# Nanobody recognition of a bacterial NIPSNAP domain-containing protein

The target is a bacterial NIPSNAP domain-containing protein.

Target sequence: MRDGIFLFLRAMQTLRMIIEMRTYKIKPGLRAEFLEIFESRSVPEHQKIGMKILGPFLSVEDAGTFFFMRAFPDLESRDPLKAQFYEGKLWKEELEQKLMPMIEKYDVVVVEADEDLGRWR

Starting nanobody, numbered sequentially rather than by an antibody scheme: EVKLVESGGGLVQPGGSLRLSCAASGFTVRGWDMGWYRQTPGKQRDLVADIDMVGQTDYGDSVKGRFTISRDNTKNTVYLQMNSLKPEDTAVYYCARRDEGVPNRADYWGQGTQVTVSS

Computed backbone of the complex, before any changes:
């Protein structure tokens, strides 16, 4: 009985995560190029640092728009994990220069969710 | 330690211009959305302008067309160019680092710089 309650409480602790729901509008004609760099360079660096990615999801209504989710273990981890990525060599020396000029705009909504929402990368 | 230091405030006549600067240390502005807010006594801090990582900007209705926010990632600095100043622009102006995951969408604030528009 006590062991079952302990296992239940541990499971509840590991079910929650913080997710940035991100929408990106890419400049005309550049979505495919952006996604190639995003998938081959940005996503692996996120995984190395400890952030999980779900997506990309391509808009059927707008050829320049796509969506993805970036997940964190908790709210407190967002600042240090994002700092590792944006202050890291790959971002500063390569990705910022390549990716930022392609983005027209982006939006972020921060949510809490259960960790088994999908196939995290 | 995250730190934001505003400068460039002062006394100016109506119709004049000022340029505010916000020097950041303890983080790099390139990875963050940044904003300028202002506050008059007895009121909440109002968002005046913000700029995101890709340079997209947004402005409060009362300053749109007169104020311009900009960012220099190499100098780790954010600016607010204020033109055509009016007496109602008199306030303490604050630089802030913005974050959608925290209350009020700002997690670090500068000390503020006073802007006074008076003849």
């Amino acid at each position: 009985m006590r062991d079952g309650i302990f296992l239940f409480l541990r499971a509840m602790q590991t079910l929650r995560m913080i997710i940035e729901m991100r929408t990106y509008k890419i400049k005309p004609g550049l979505r495919a190029e952006f996604l190639e760099i995003f998938e081959s360079r940005s996503v692996p660096e996120h995984q190395k640092i400890g952030m999980k990615i779900l997506g990309p999801f391509l808009s059927v209504e707008d050829a320049g728009t796509f969506f993805f989710m970036r997940a964190f273990p908790d709210l407190e981890s967002r600042d240090p994990l994002k700092a590792q990525f944006y202050e890291g060599k790959l971002w500063k020396e390569e990705l910022e220069q390549k990716l930022m000029p392609m983005i027209e705009k982006y939006d972020v909504v921060v949510v809490e969710a259960d960790e088994d929402l999908g196939r995290w990368r | 330690e995250v730190k934001l230091v505003e400068s460039g405030g002062g006394l100016v006549q109506p119709g004049g211009s000022l340029r505010l600067s916000c020097a950041a240390s303890g983080f790099t502005v390139r990875g963050w959305d940044m904003g300028w807010y202002r506050q008059t006594p007895g009121k909440q801090r109002d968002l005046v302008a913000d700029i995101d990582m890709v340079g997209q900007t947004d402005y409060g209705d009362s300053v749109k067309g007169r104020f311009t926010i900009s960012r220099d990632n190499t100098k780790n600095t954010v600016y607010l160019q204020m033109n055509s100043l009016k007496p109602e622009d008199t306030a303490v102006y604050y630089c802030a680092r913005r974050d959608e995951g925290v209350p009020n969408r700002a997690d670090y604030w500068g000390q503020g710089t006073q802007v006074t528009v008076s003849s």

All structures and binding outcomes here come from computation, not from measurement.

## 1. R30W and D99E

The starting nanobody is the first template, the running best against which a mutant is judged. Its R30, in CDR1, forms a salt bridge with target E96, and its D99, in CDR3, forms another with target R78. With R30W and D99E, predicted affinity falls. The mutant cannot be placed reliably, so the lost charge at position 30 is only a possible cause.

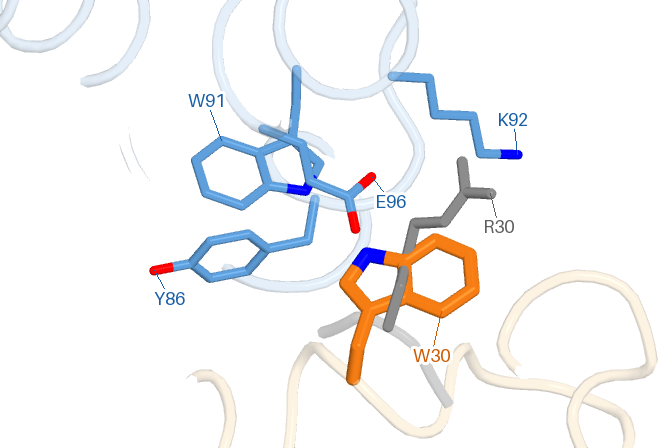
R30W near target W91 and E96, with the old side chain gray, the new one orange and target residues blue. Here and below, any dashes link polar atoms that lie close in one sampled model; only those that persist from model to model count as bonds in the text.

## 2. T28H and V54M

Binder T28 grazes target E87, while V54, in CDR2, rests against target M100, I103 and Y106. This mutant ranks far lower. Its binding geometry is uncertain, and neither enlarged side chain can be singled out.

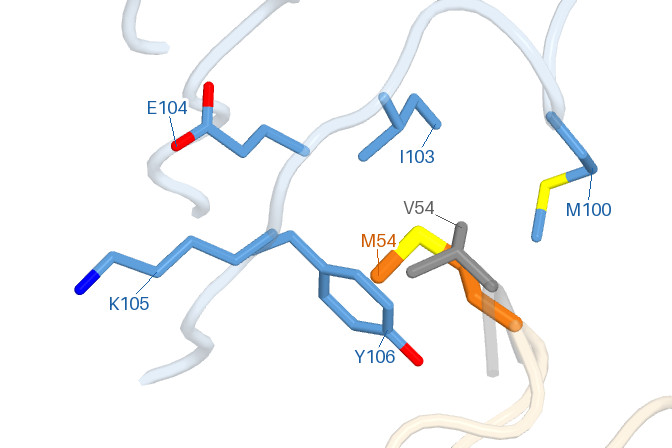
V54M beside target M100, I103 and Y106.

## 3. R30K and V54D

R30K keeps a positive charge opposite target E96, and V54D puts an acid where valine meets target M100, I103 and Y106. The pair is predicted to weaken binding greatly. No dependable structure emerges, but burying a carboxylate in that nonpolar patch is plausibly costly.

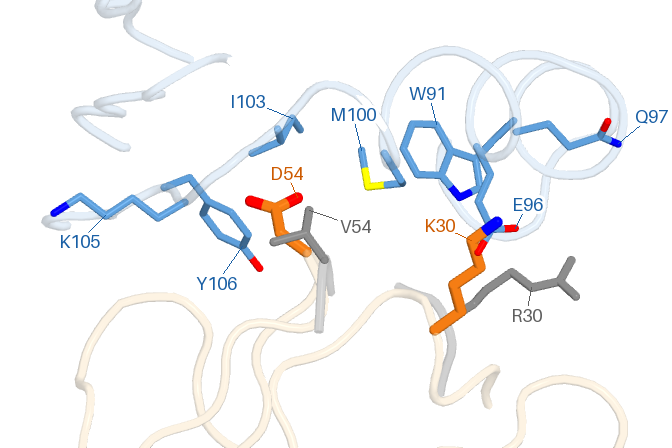
V54D and R30K, overlaid on the template's pose, near target E96, M100 and I103.

## 4. M53R

Binder M53, in CDR2, lies against target Y86, W91 and Y106, with a backbone hydrogen bond to Y106. Predicted affinity rises sharply with M53R, and this mutant becomes the template.

Arginine keeps the backbone bond and the packing against Y86 and Y106, and adds hydrogen bonds to target Y24, Y86 and Y106. A tyrosine-lined pocket offers hydroxyls as well as rings, which probably suits a long side chain tipped with hydrogen-bond donors, despite the positive target R22 nearby.

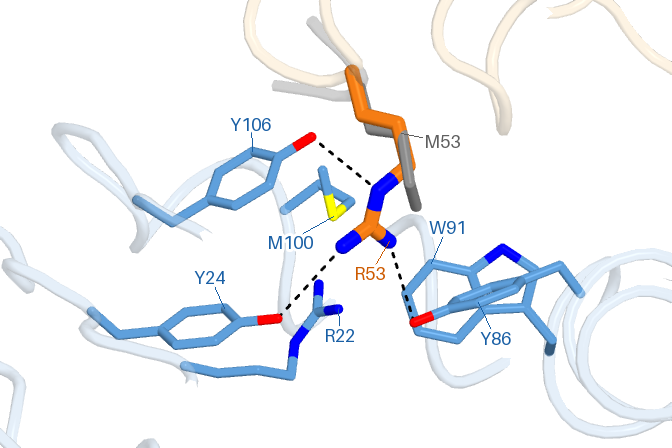
M53R among target R22, Y24, Y86 and Y106.

## 5. T28H and R53E

In the new template, T28 makes a backbone hydrogen bond to target E87, and R53 occupies the tyrosine pocket. Together, T28H and R53E are predicted to be very harmful. The complex is too uncertain to interpret, although glutamate would lack arginine's reach and donor groups.

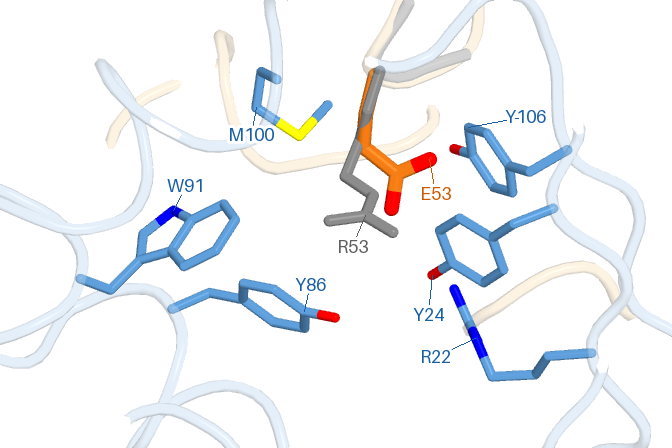
R53E, overlaid on the template's pose, among target Y24, Y86 and Y106.

## 6. E100M and R105Y

Binder E100, in CDR3, forms salt bridges with target R22 and K82 and hydrogen-bonds to target Y106, while binder R105 leans on target L75. Replacing both makes predicted affinity decrease steeply. The new contacts cannot be established; removing an acid that serves two basic residues is a likely contributor.

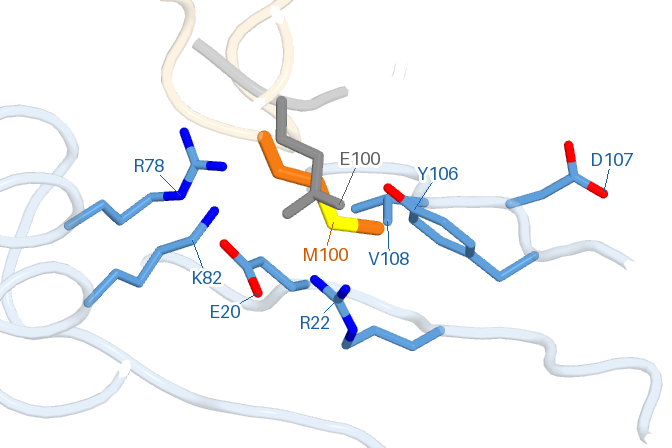
E100M, overlaid on the template's pose, near target R22, R78 and K82.

## 7. R53K and R97Y

These edits replace two binder arginines: R53 among the target's tyrosines, and R97, salt-bridged to target D79. The mutant ranks far below the template. Lysine still bonds to Y106 but not to Y24 or Y86, and the new tyrosine hardly reaches D79. Either loss could explain the result.

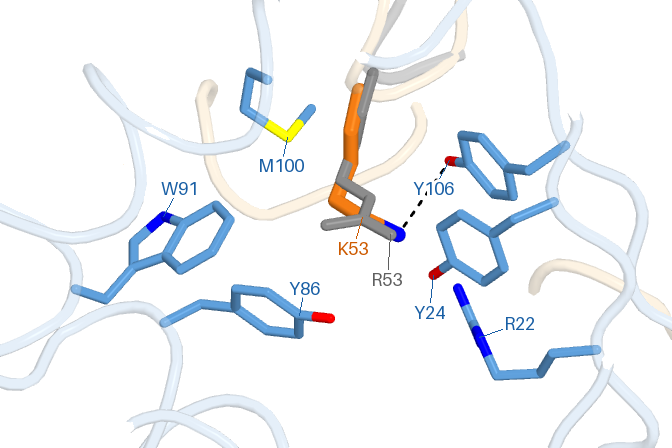
R53K beside target Y24, Y86 and Y106.

## 8. W32Y

Binder W32, in CDR1, covers target K82 and A83 and hydrogen-bonds to target E87. W32Y alone is predicted to weaken binding greatly. Tyrosine preserves the bond but gives up the packing, suggesting that the broad indole ring matters for covering this helix.

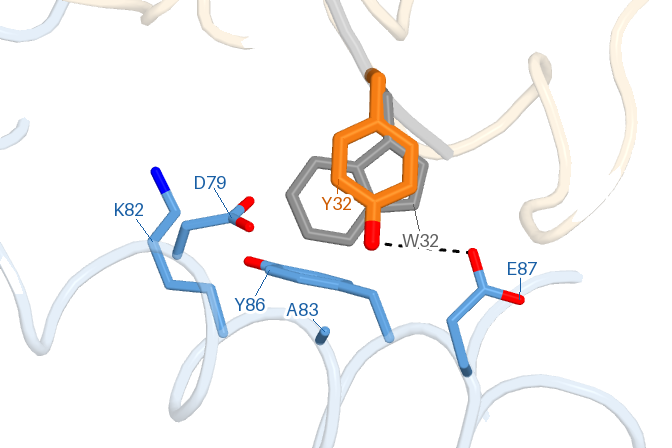
W32Y against target K82, A83 and E87.

## 9. R30K and G31S

Binder R30 pairs with target E96, while G31 only brushes target Y86 and E96. With R30K and G31S, predicted affinity increases, and both edits enter the template. Lysine retains the salt bridge, and serine adds hydrogen bonds to target W91 and E96. The added hydroxyl may explain the gain, though neither edit is tested alone.

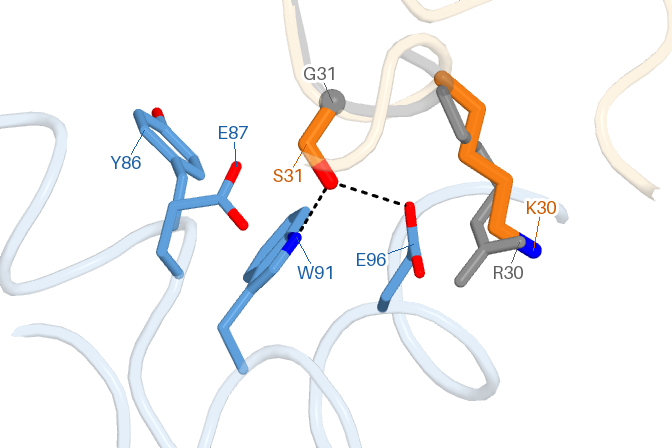
G31S and R30K near target W91 and E96.

## 10. T28S and D107N

Binder T28 hydrogen-bonds to target E87, and binder D107 sits against another acid, target D79. The mutant ranks higher and becomes the template. S28 keeps only the backbone bond to E87, whereas N107 gains a hydrogen bond to D79, which binder W32 now also touches. Relief of charge repulsion is a reasonable explanation, but the two edits' shares are unknown.

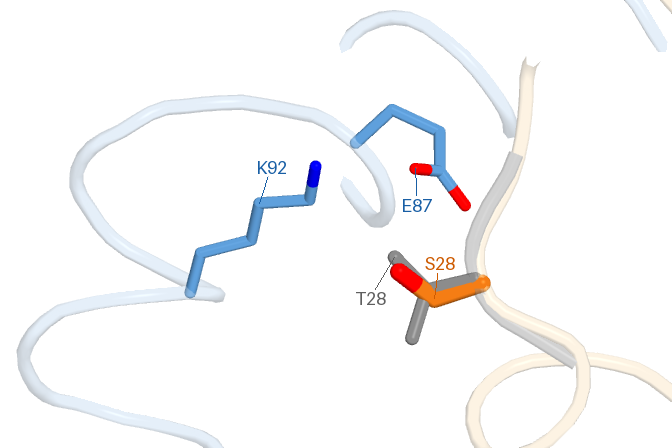
T28S near target E87 and K92.

## 11. W32Y and V54F

Binder W32 now spans target D79, K82 and A83, and V54 contacts target I103 and Y106. Predicted affinity falls steeply with W32Y and V54F. Phenylalanine reaches target M100, but tyrosine engages only target E87, and binder R53 loses its bond to target Y24. Lost helix packing probably contributes, as in mutant 8.

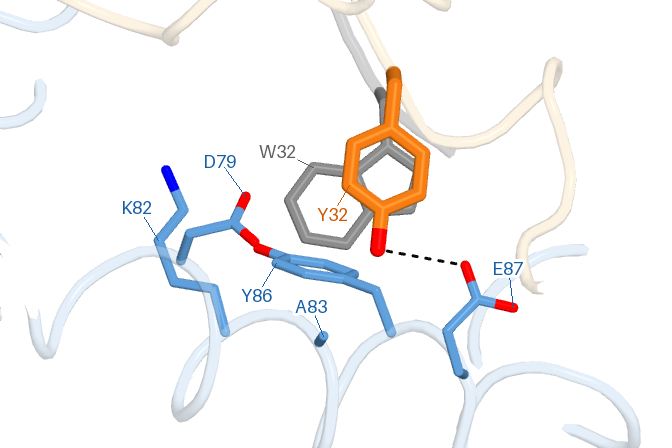
W32Y beside target D79, K82, A83 and E87.

## 12. F27R

Binder F27, in CDR1, makes only glancing contact with target E87. F27R is predicted to be harmful. Arginine forms a salt bridge with E87, but binder S28 and W32 both lose their hydrogen bonds to that residue. The new pairing seems to displace more useful ones.

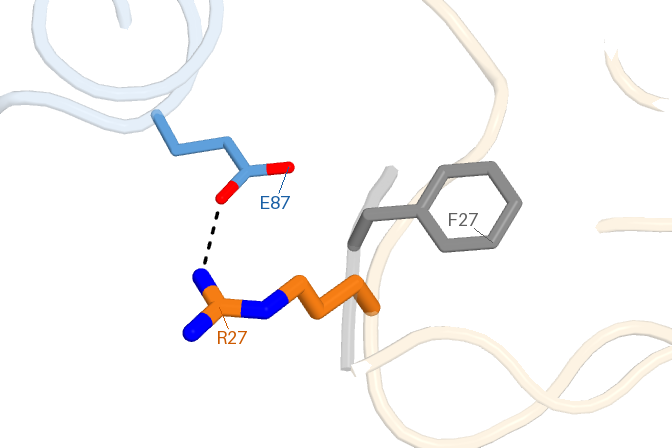
F27R next to target E87.

## 13. D33R and R97E

Two binder charges are reversed: D33, hydrogen-bonded to target Y106, and R97, paired with target D79. The result ranks far lower. R33 finds no stable partner, and E97 faces D79 with a like charge. Repulsion and the missing bond probably both count.

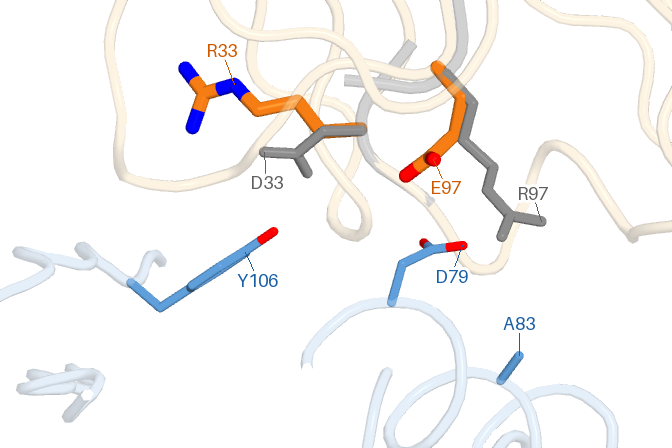
R97E and D33R with target D79, A83 and Y106.

## 14. W32M and N107R

Binder W32 lies along the target helix from D79 to E87, and N107 hydrogen-bonds to target D79. W32M with N107R brings a large decrease in predicted affinity. Arginine gains a salt bridge to D79, but methionine makes no lasting contact. The ion pair apparently cannot offset the absent indole.

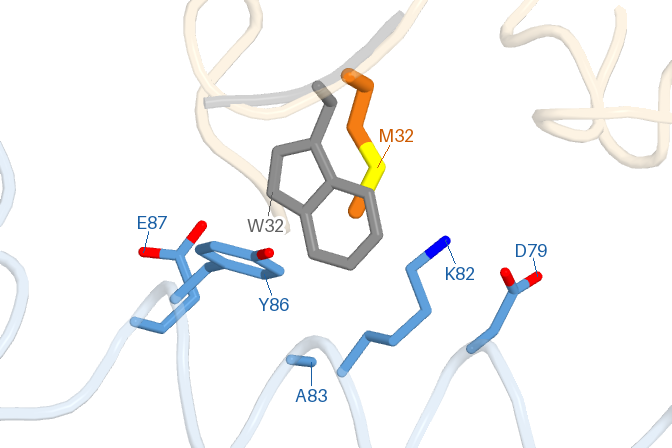
W32M near target K82, A83 and E87.

## 15. V54L

Binder V54 nestles against target I103 and Y106. V54L is predicted to be harmless, ranking about level with the template, which keeps valine. Leucine additionally touches target M100 and K105, but binder R53 loses its bond to target Y24, and binder K30 its salt bridge. Gains and losses may cancel.

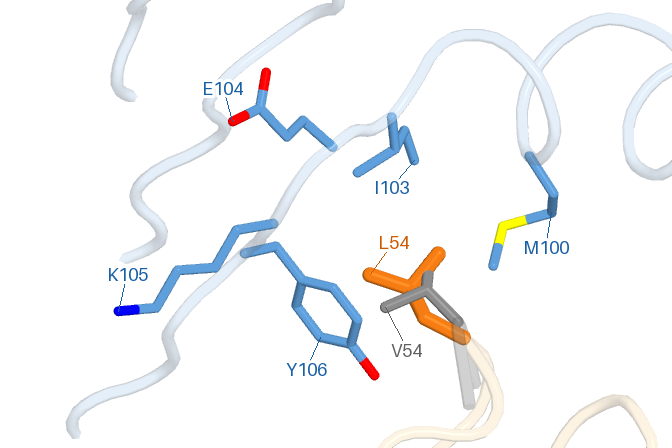
V54L among target M100, I103, K105 and Y106.

## 16. F27M and V54W

Binder F27 skims target E87, while V54 touches target I103 and Y106. The double edit is predicted to weaken binding. Methionine remains peripheral, and tryptophan adds contact with target M100. As with leucine and phenylalanine here, binder R53 parts from target Y24 and binder D52 from target Y106, so extra bulk may unsettle its neighbours.

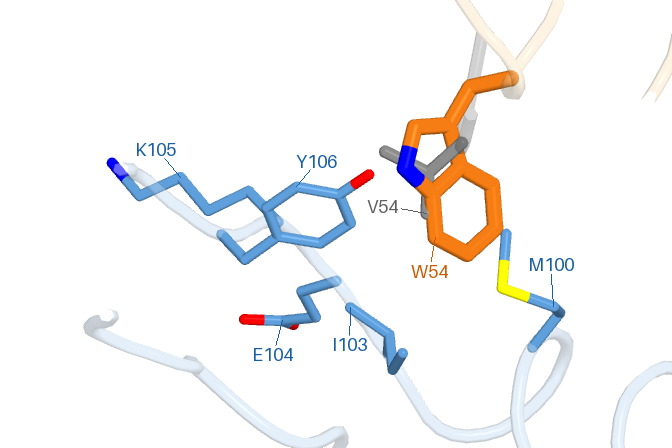
V54W beside target M100, I103 and Y106.

## 17. D33T and G101R

Binder D33 hydrogen-bonds to target Y106, and G101 lies at the fringe of target V108 and V110. This mutant ranks lower. Threonine scarcely meets Y106, arginine settles on no partner, and binder E100 loses its hydrogen bonds to target R78 and Y106. A thinner polar network is the likely cost.

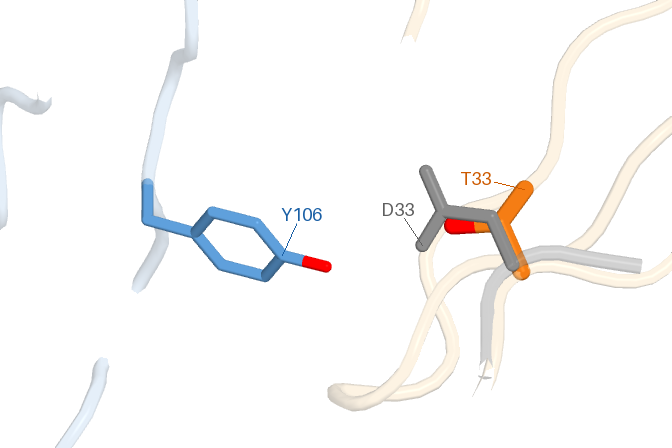
D33T next to target Y106.

## 18. W32R and R53I

Binder W32 covers the target helix around K82, and R53 bonds to target Y24 and Y106. When both are edited, predicted affinity falls sharply. R32 forms a salt bridge with target D79 but loses the packing, while I53 touches target M100 and Y106 without hydrogen bonds. Each site seems to need both nonpolar contact and polar bonding.

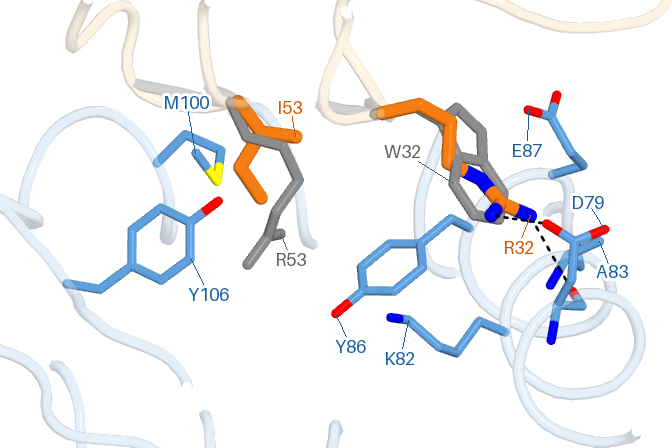
R53I and W32R with target D79, K82, M100 and Y106.

## 19. S28T

S28T restores the binder's original threonine at a position with a backbone hydrogen bond to target E87. Predicted affinity is essentially unchanged, and the template keeps serine. The backbone bond persists with either residue, which suggests that D107N supplies most of the gain in mutant 10.

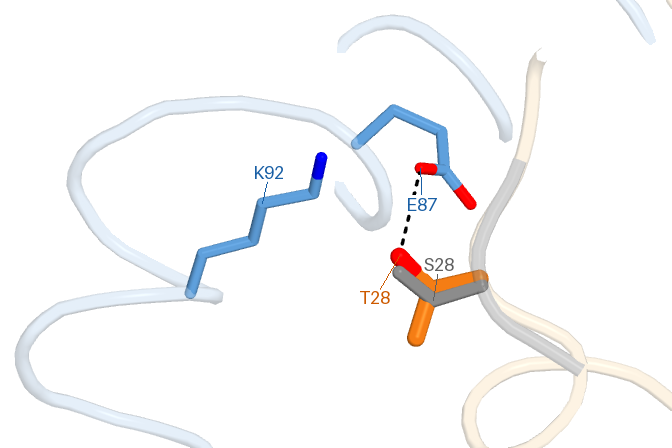
S28T near target E87 and K92.

## The resulting design and what the target wants

The best design is mutant 10, carrying T28S, R30K, G31S, M53R and D107N. It ranks far higher than the start, and its interface is modelled with confidence.

Final sequence: EVKLVESGGGLVQPGGSLRLSCAASGFSVKSWDMGWYRQTPGKQRDLVADIDRVGQTDYGDSVKGRFTISRDNTKNTVYLQMNSLKPEDTAVYYCARRDEGVPNRANYWGQGTQVTVSS

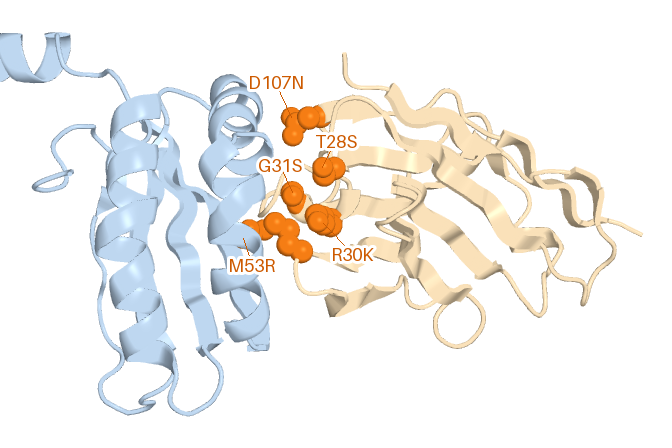
The whole final complex, with the target pale blue, the binder pale orange and side chains that differ from the start as orange spheres.

The predictions favor two binder anchors: arginine at 53, donating hydrogen bonds within the target's tyrosine pocket, and tryptophan at 32, covering target D79, K82 and A83 while bonding to E87.

Around these anchors, they favor matched polar partners, though this evidence comes mostly from paired edits. Target E96 suits a base at binder position 30 with serine at 31. Target D79 suits arginine at 97 and a neutral amide at 107. Binder acids at 33, 99 and 100 serve target Y106, R78 and the R22/K82 pair, respectively. Position 54 accepts valine or leucine, and position 28 serine or threonine.

The predictions argue against replacing either anchor, placing acids beside target D79 or the nonpolar patch around target I103, and, less certainly, putting methionine or aromatic rings at binder position 54. They also discourage a new salt bridge that comes at the expense of existing packing or hydrogen bonds.